# Substitutions in a nanobody against a short-chain dehydrogenase

The starting design is a 119-residue nanobody (VHH) modelled against a short-chain dehydrogenase from the Bacteroidota/Chlorobiota group.

Target: MGVVWITGASRGIGFATTEKFLSNGWQVVVLTRAIEKLEPLIEEYQGQLHICKLDLIQLDKVQLPNLPVDILINNAGALVNKPLSQVSIADLHKSYGVNVFGPYLLIQKLLPQFTEKAHIVNISSVGGIQGSLKFAGLSAYSSAKGAMNVLTECLQAEFEQETQWSFNALALGAVQTEMLKEAFPGLQAPLQPEQLSPFIFMFATTAHLVMRGKVLPVSMSTP

Starting design: DVQLVESGGGLVQAGGSLRLSCAASGFTLDEYFMYWGRQAPGKGREWVSGIIFPVGVTDYAKSVKGRFTISRDNAKNTLYLQMNNLKPEDTALYYCARVEGEPNAREYWGQGTQVTVSS

Computed backbone of the complex, before any changes:
Amino acid sequence: MGVVWITGASRGIGFATTEKFLSNGWQVVVLTRAIEKLEPLIEEYQGQLHICKLDLIQLDKVQLPNLPVDILINNAGALVNKPLSQVSIADLHKSYGVNVFGPYLLIQKLLPQFTEKAHIVNISSVGGIQGSLKFAGLSAYSSAKGAMNVLTECLQAEFEQETQWSFNALALGAVQTEMLKEAFPGLQAPLQPEQLSPFIFMFATTAHLVMRGKVLPVSMSTP
Amino acid sequence: DVQLVESGGGLVQAGGSLRLSCAASGFTLDEYFMYWGRQAPGKGREWVSGIIFPVGVTDYAKSVKGRFTISRDNAKNTLYLQMNNLKPEDTALYYCARVEGEPNAREYWGQGTQVTVSS
Repeated sequence: MGVVWITGASRGIGFATTEKFLSNGWQVVVLTRAIEKLEPLIEEYQGQLHICKLDLIQLDKVQLPNLPVDILINNAGALVNKPLSQVSIADLHKSYGVNVFGPYLLIQKLLPQFTEKAHIVNISSVGGIQGSLKFAGLSAYSSAKGAMNVLTECLQAEFEQETQWSFNALALGAVQTEMLKEAFPGLQAPLQPEQLSPFIFMFATTAHLVMRGKVLPVSMSTP
Repeated sequence: DVQLVESGGGLVQAGGSLRLSCAASGFTLDEYFMYWGRQAPGKGREWVSGIIFPVGVTDYAKSVKGRFTISRDNAKNTLYLQMNNLKPEDTALYYCARVEGEPNAREYWGQGTQVTVSS
């Protein structure tokens, strides 16, 4: 079985995806600031789960496990919901730091560990797609996710001729997560993380065989 | 036994339409990443369109986007490709495929159905 690296794994989509990979026999390396919710999984999946407690903006100061990267899922995110006039420089550092600089620097640091057919999956947002519907208050978040979409395309173009690596982005709609609840109290999202993690698992393990450099809007299919 | 059987090909004039079908047996279609590919004479295989379950994410090659539509009927366990505004360069053997992910990454192919577009 392969090795998947997941950021933002302590809650929401990242946690559900971590469980999905573990239950399918994968080794999982999680990069997270909070470890308490993951500790029961260490006991349940002995030898499969590797936890790196870290802040992604300090990657240059951290020794990462010397494990291969078959799949990297950049799932860590930070949502800022404020009118333009109220967005502080600290808010911008949070939004771009977590959503853009983290994935950028992590990919850069892990390059020597990417396997021949490594698949990098960036968890993005439909709000970052050019021409999509935009919502008041989300300029810092959606613009950061737009940058992530462009980064995905740029890295595929850069490595296309020299490697078999695949860089893809999944642009999600609203998912019922702790992040969404914090930013939009009372909002009910159409998707739960547990409904989305089987799709992310299938995409991460299969789509790189036939898809590269894609920014894919994700919606629940209705019969 | 995994089996994929394509049908619906034929001769059509430029600007015309065809609908291809891929009947799947031995597995449940909506549990797998499925796609249509094509192979023109003297060329390698080309990815055309795919659909990824369970949430039904679709994608298309640039050359067919806006003209082709992938869909499925889960009750009939059948994948479809609606091809509109056909052009001579769409002439190819069209096949459907099932992608199986790691650890045993491989693709299962049908035999294909011929589409010929005359000018």

All structures and outcomes here are computed predictions, untested by experiment. Residues are numbered sequentially along each chain, not by an antibody scheme.

The nanobody sits on a largely hydrophobic patch of helix and strand. Its CDR2 covers target Phe199, Phe203 and Leu216 and forms a salt bridge with target Lys214. Its CDR1 and framework Trp47 gather around target Val210 and Met211, while CDR3 reaches target Trp26, Thr205, Thr206 and Leu209.

Each variant is made from, and compared with, the best design so far, called the reference.

## 1. Val99Ile/Ala105Arg

Q: In CDR3, binder Val99 touches target Thr206 and Leu209, and binder Ala105 shares that leucine. After Val99Ile/Ala105Arg, does predicted binding go down?

A: Yes, it goes down. The variant cannot be placed reliably. Two larger side chains may crowd target Leu209, but their effects cannot be separated.

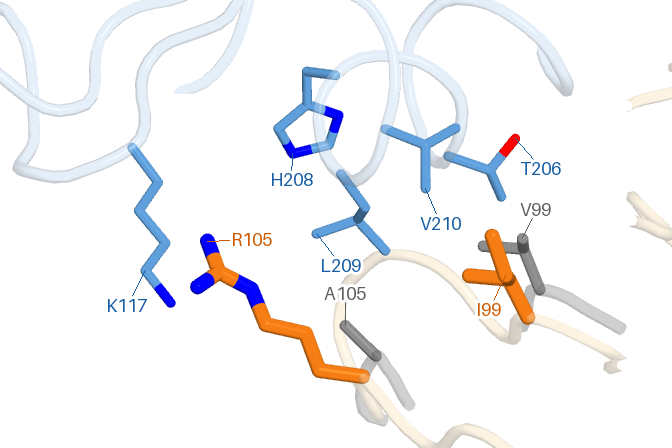
Val99Ile/Ala105Arg near target Thr206 and Leu209, with old side chains gray, new ones orange and target residues blue. Each close-up shows one of several predicted models, with close polar atoms joined by dashes; the discussion ignores those that don't recur across predictions.

## 2. Val57Thr

Q: Binder Val57 in CDR2 rests against target Phe199, Leu216 and Val218. What does Val57Thr do to predicted affinity?

A: It lowers it, and no dependable pose emerges. Threonine is about the size of valine, so the likely cost is a hydroxyl among nonpolar neighbours.

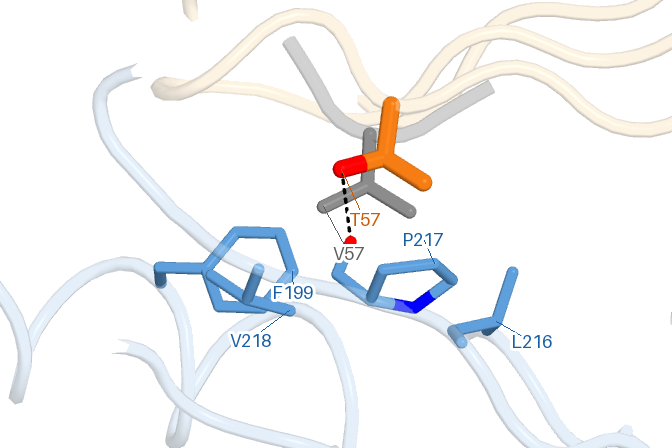
Val57Thr beside target Phe199, Leu216 and Val218.

## 3. Ala105Leu

Q: Binder Ala105 offers only a methyl group to target Leu209. What does Ala105Leu do to the modelled strength of the complex?

A: It weakens it. The new contacts are uncertain, but there may be too little room for a long side chain, even a hydrophobic one.

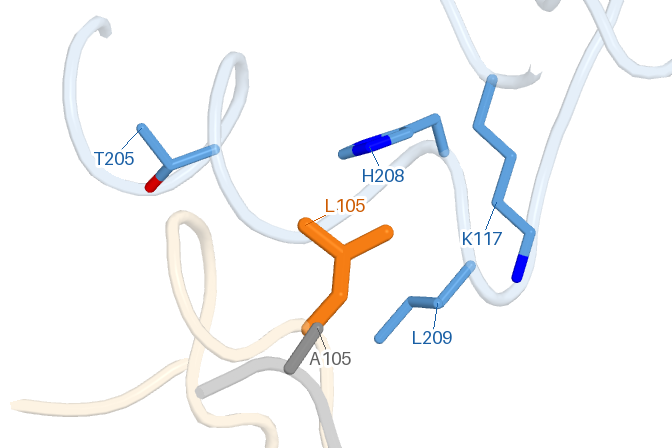
Ala105Leu with target Thr205, His208 and Leu209.

## 4. Ala105Pro/Arg106Lys

Q: Binder Ala105 meets target Leu209, while its CDR3 neighbour Arg106 has no consistent target contact. Does Ala105Pro/Arg106Lys hurt predicted binding?

A: No, it helps, and this variant becomes the reference. Binder Pro105 keeps the leucine contact, Lys106 still lacks a steady partner, and binder Ile52 gains target Met202. Compact proline may stiffen the loop without crowding it, though neither substitution is tested alone.

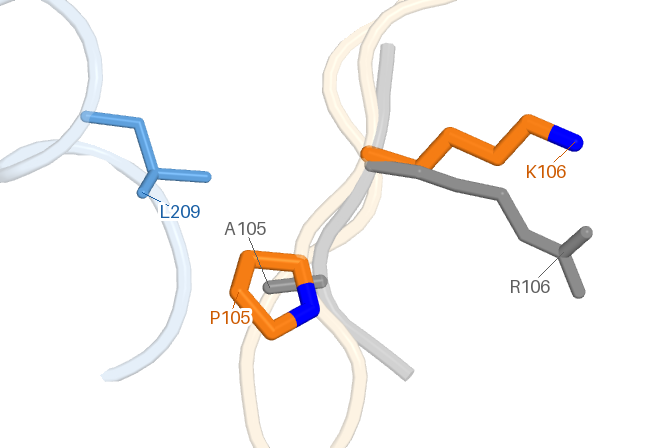
Ala105Pro/Arg106Lys with target Leu209.

## 5. Val99Ser

Q: Binder Val99 lies against target Thr206 and Leu209. Is the Val99Ser variant predicted to be the better binder?

A: No, it is predicted to be far worse, with no settled position on the target. Small, polar serine probably gives up hydrophobic packing that supports CDR3.

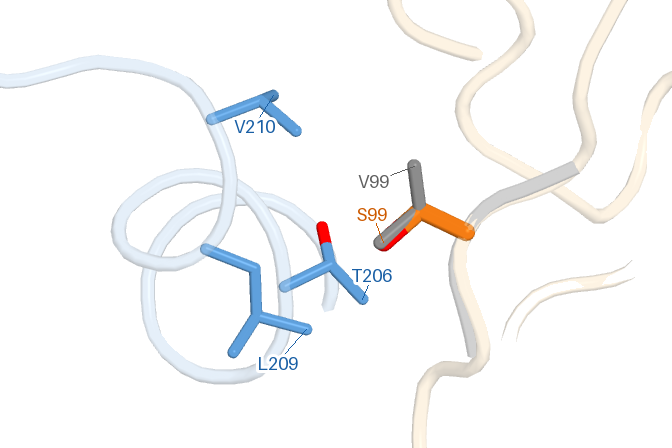
Val99Ser, laid onto the reference pose, with target Thr206, Leu209 and Val210.

## 6. Tyr35Glu

Q: Binder Tyr35 in CDR1 leans on target Val210. Does predicted binding rise after Tyr35Glu?

A: No, it falls sharply, and the docking becomes uncertain. Replacing an aromatic ring with a carboxylate likely removes packing and puts a charge against a nonpolar surface.

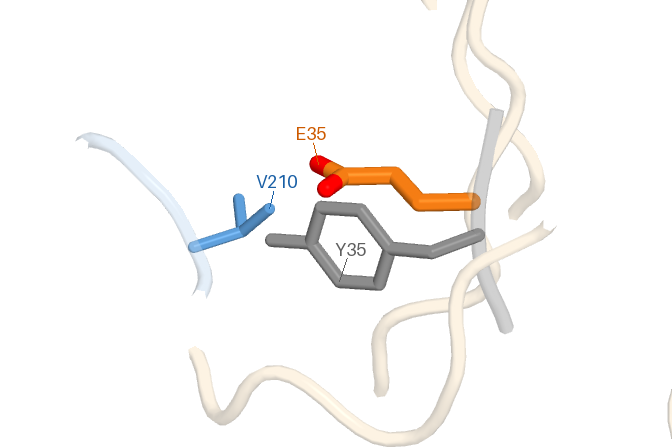
Tyr35Glu beside target Val210.

## 7. Glu31Arg/Val55Lys

Q: Binder Glu31 in CDR1 only grazes target Met202, while Val55 in CDR2 contacts target Phe199, Ser219 and Met220. After Glu31Arg/Val55Lys, is binding expected to drop?

A: Yes, steeply, and no trustworthy arrangement is found. A charged lysine may suit target Phe199 poorly, but the charge reversal at binder position 31 could also contribute.

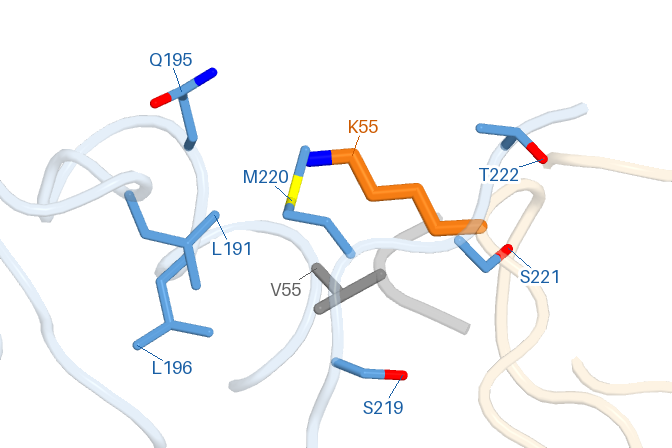
Val55Lys, laid onto the reference pose, near target Leu196, Ser219 and Met220.

## 8. Phe33Asn

Q: Binder Phe33 in CDR1 nestles among target Thr206, Ala207, Val210 and Met211. What does Phe33Asn do to computed affinity?

A: It lowers it greatly, leaving the contacts unresolved. A short polar amide is probably a poor match for this mostly nonpolar surface.

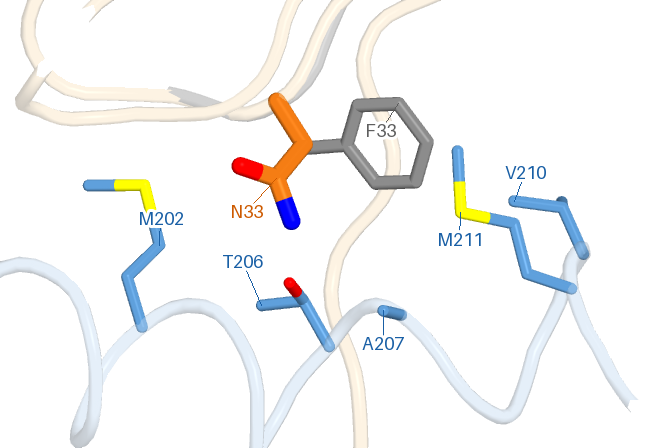
Phe33Asn, laid onto the reference pose, with target Thr206, Ala207, Val210 and Met211.

## 9. Phe33Trp

Q: The ring of binder Phe33 touches target Thr206, Ala207, Val210 and Met211. What does Phe33Trp do to the predicted strength of the complex?

A: It weakens it severely, and the binder has no reliable placement. Tryptophan is still aromatic, which suggests that its extra bulk is the problem.

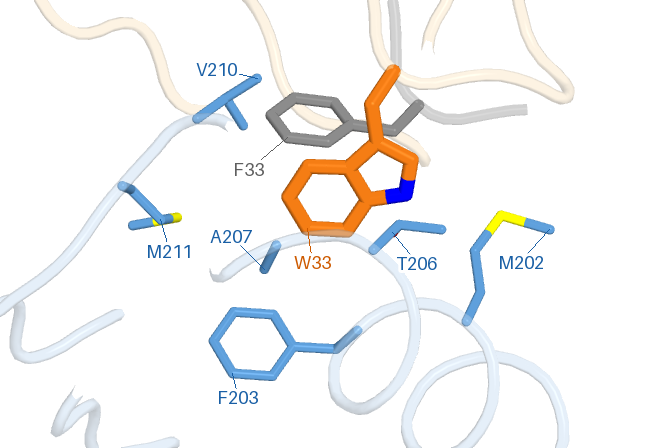
Phe33Trp among target Phe203, Thr206, Val210 and Met211.

## 10. Val55Ala

Q: Binder Val55 sits against target Phe199, Ser219 and Met220. Does Val55Ala hurt modelled binding?

A: Yes, it hurts. The resulting pose is too uncertain to read, but alanine plausibly covers too little of target Phe199.

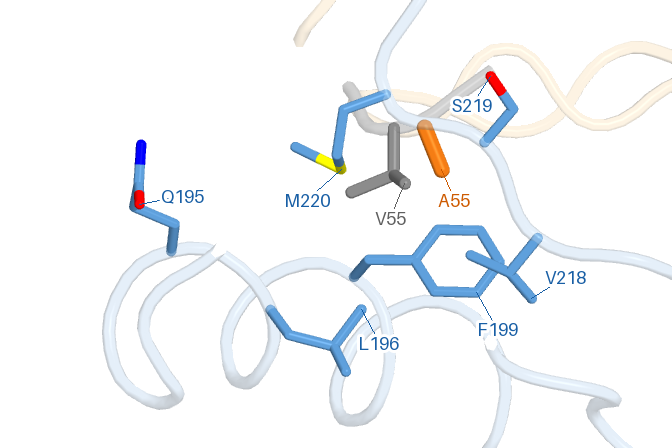
Val55Ala with target Phe199, Ser219 and Met220.

## 11. Asp59Ala/Glu102Leu

Q: Binder Asp59 in CDR2 forms the salt bridge with target Lys214 and touches Leu216. Binder Glu102 in CDR3 contacts target Trp26, hydrogen-bonds to His208 and pairs backbone to backbone with Thr205. Is Asp59Ala/Glu102Leu predicted to bind better?

A: No, it is predicted to bind much worse, without a clear pose. Removing both carboxylates rules out the salt bridge and any hydrogen bonds from those side chains. Either loss could matter.

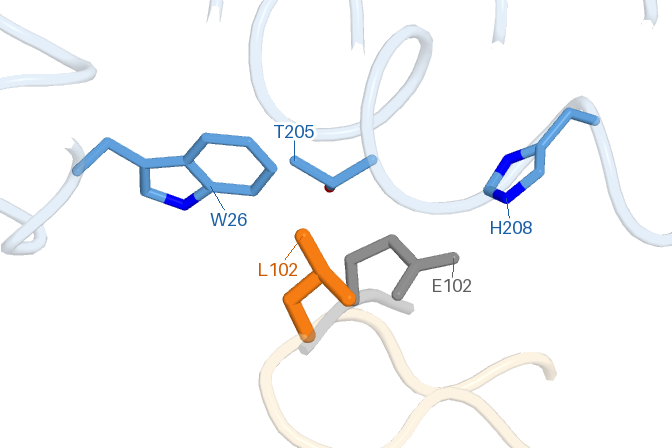
Glu102Leu with target Trp26, Thr205 and His208.

## 12. Pro54Leu

Q: Binder Pro54 in CDR2 lies against target Phe199. Does computed binding rise after Pro54Leu?

A: No, it falls, and the new contacts cannot be assigned. Leucine is also nonpolar, so proline's compact ring or its hold on the loop's shape may be what counts.

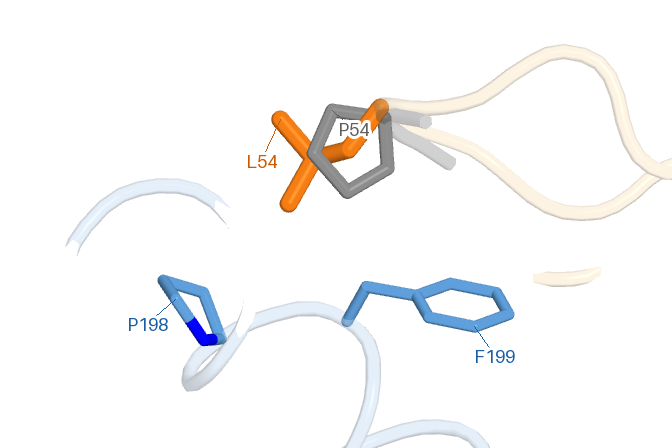
Pro54Leu beside target Pro198 and Phe199.

## 13. Glu102Leu/Glu107Asp

Q: Binder Glu102 engages target Trp26, Thr205 and His208, while Glu107, also in CDR3, just brushes target Leu209 and Val210. After Glu102Leu/Glu107Asp, does predicted binding go down?

A: Yes, a long way, and the complex is poorly defined. Both variants containing Glu102Leu fare badly, which hints that the polar contact with target His208 matters, although neither isolates it.

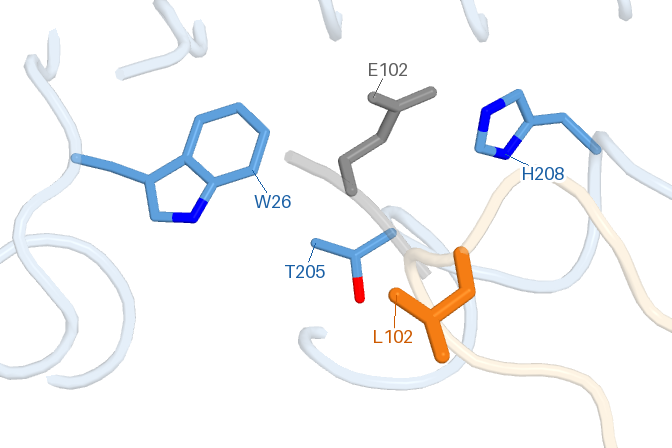
Glu102Leu, laid onto the reference pose, with target Trp26, Thr205 and His208.

## 14. Phe33Leu

Q: Binder Phe33 covers target Thr206, Ala207, Val210 and Met211. What does Phe33Leu do to predicted affinity?

A: It raises it, making this variant the reference. Binder Leu33 keeps target Thr206, Ala207 and Val210 but releases Met211. Together with the asparagine and tryptophan results, this suggests that a moderately sized hydrophobic side chain fits most comfortably.

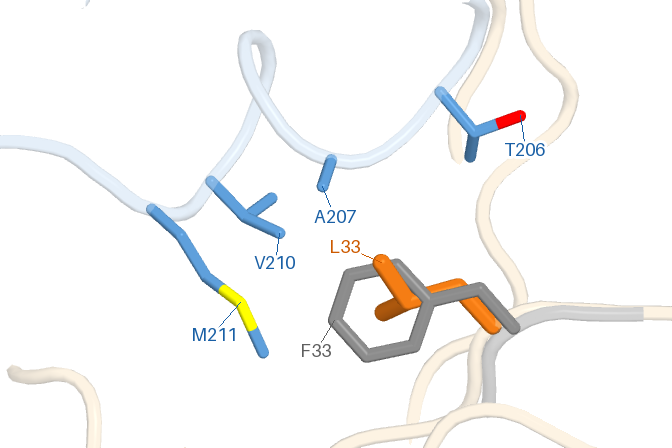
Phe33Leu with target Thr206, Ala207, Val210 and Met211.

## 15. Val55Leu

Q: In the current reference, binder Val55 contacts only target Phe199. What does Val55Leu do to the modelled strength of the complex?

A: It strengthens it greatly, and the substitution is carried forward. Binder Leu55 still meets target Phe199. Elsewhere, binder Asp59 gains target Met211, and binder Gly56 loses a backbone hydrogen bond with target Ser219. Leucine's longer reach may cover the aromatic ring better, but the contacts do not explain so large a gain.

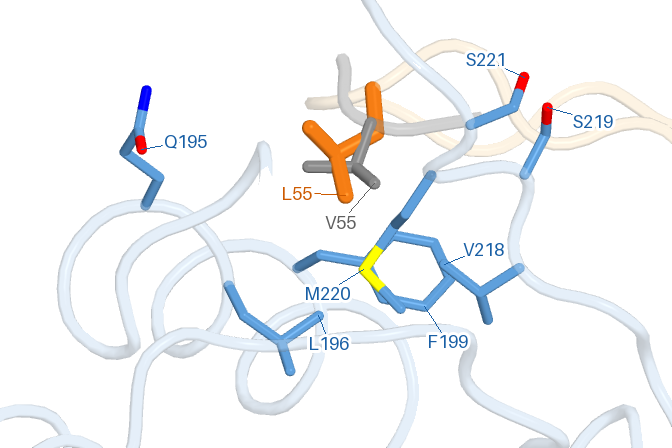
Val55Leu near target Leu196, Phe199 and Ser219.

## 16. Leu55Tyr

Q: Binder Leu55 rests on target Phe199. Does Leu55Tyr hurt predicted binding?

A: Yes, badly, so leucine stays. Binder Tyr55 keeps target Phe199, adds Leu191 and Leu196, and hydrogen-bonds to the backbone of target Gln195. However, binder Trp47, Pro54 and Asp59 lose target Val210, Pro198 and Met211, respectively. The larger ring may gain its local contacts by shifting the rest of the interface.

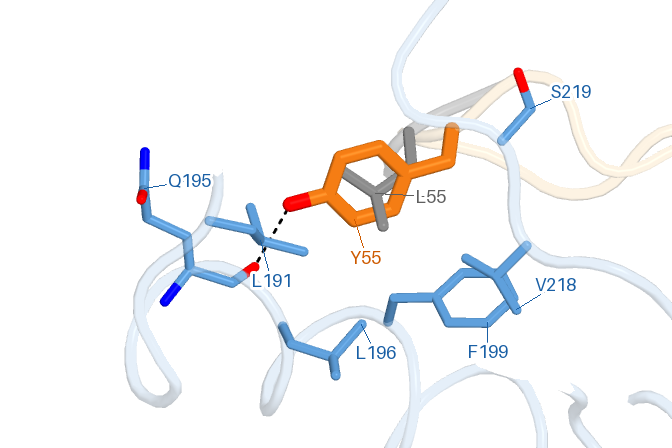
Leu55Tyr with target Leu191, Gln195, Leu196 and Phe199.

## What this target wants from a binder

The best design is variant 15, carrying Phe33Leu/Val55Leu/Ala105Pro/Arg106Lys. It is predicted to bind far better than the start, and its interface is modelled with confidence.

Final design: DVQLVESGGGLVQAGGSLRLSCAASGFTLDEYLMYWGRQAPGKGREWVSGIIFPLGVTDYAKSVKGRFTISRDNAKNTLYLQMNNLKPEDTALYYCARVEGEPNPKEYWGQGTQVTVSS

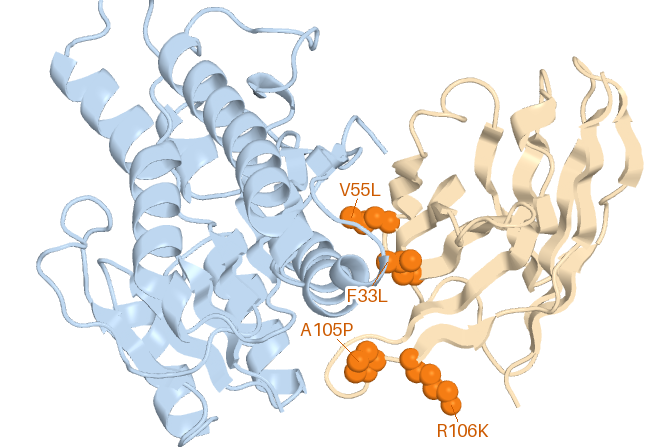
The final complex, with the target pale blue, the binder pale orange and side chains that differ from the start as orange spheres.

The predictions favor closely fitted hydrophobic side chains in two areas. Around target Phe199, they favor binder proline at 54, leucine at 55 and valine at 57. Along target Thr206 to Val210, they favor binder leucine at 33, tyrosine at 35, valine at 99 and a compact residue at 105, where proline is tested only alongside Lys106. Binder Trp47 and Ile52 also contribute packing but are never varied.

The predictions also favor keeping binder Asp59 opposite target Lys214 and binder Glu102 beside target His208, although that evidence comes from paired substitutions.

They disfavor polar or charged replacements in the hydrophobic areas, trimming binder position 55 to alanine, and excess bulk, such as tryptophan at 33, tyrosine at 55 or leucine at 105. A side chain's fit appears to matter more than how many target residues it touches.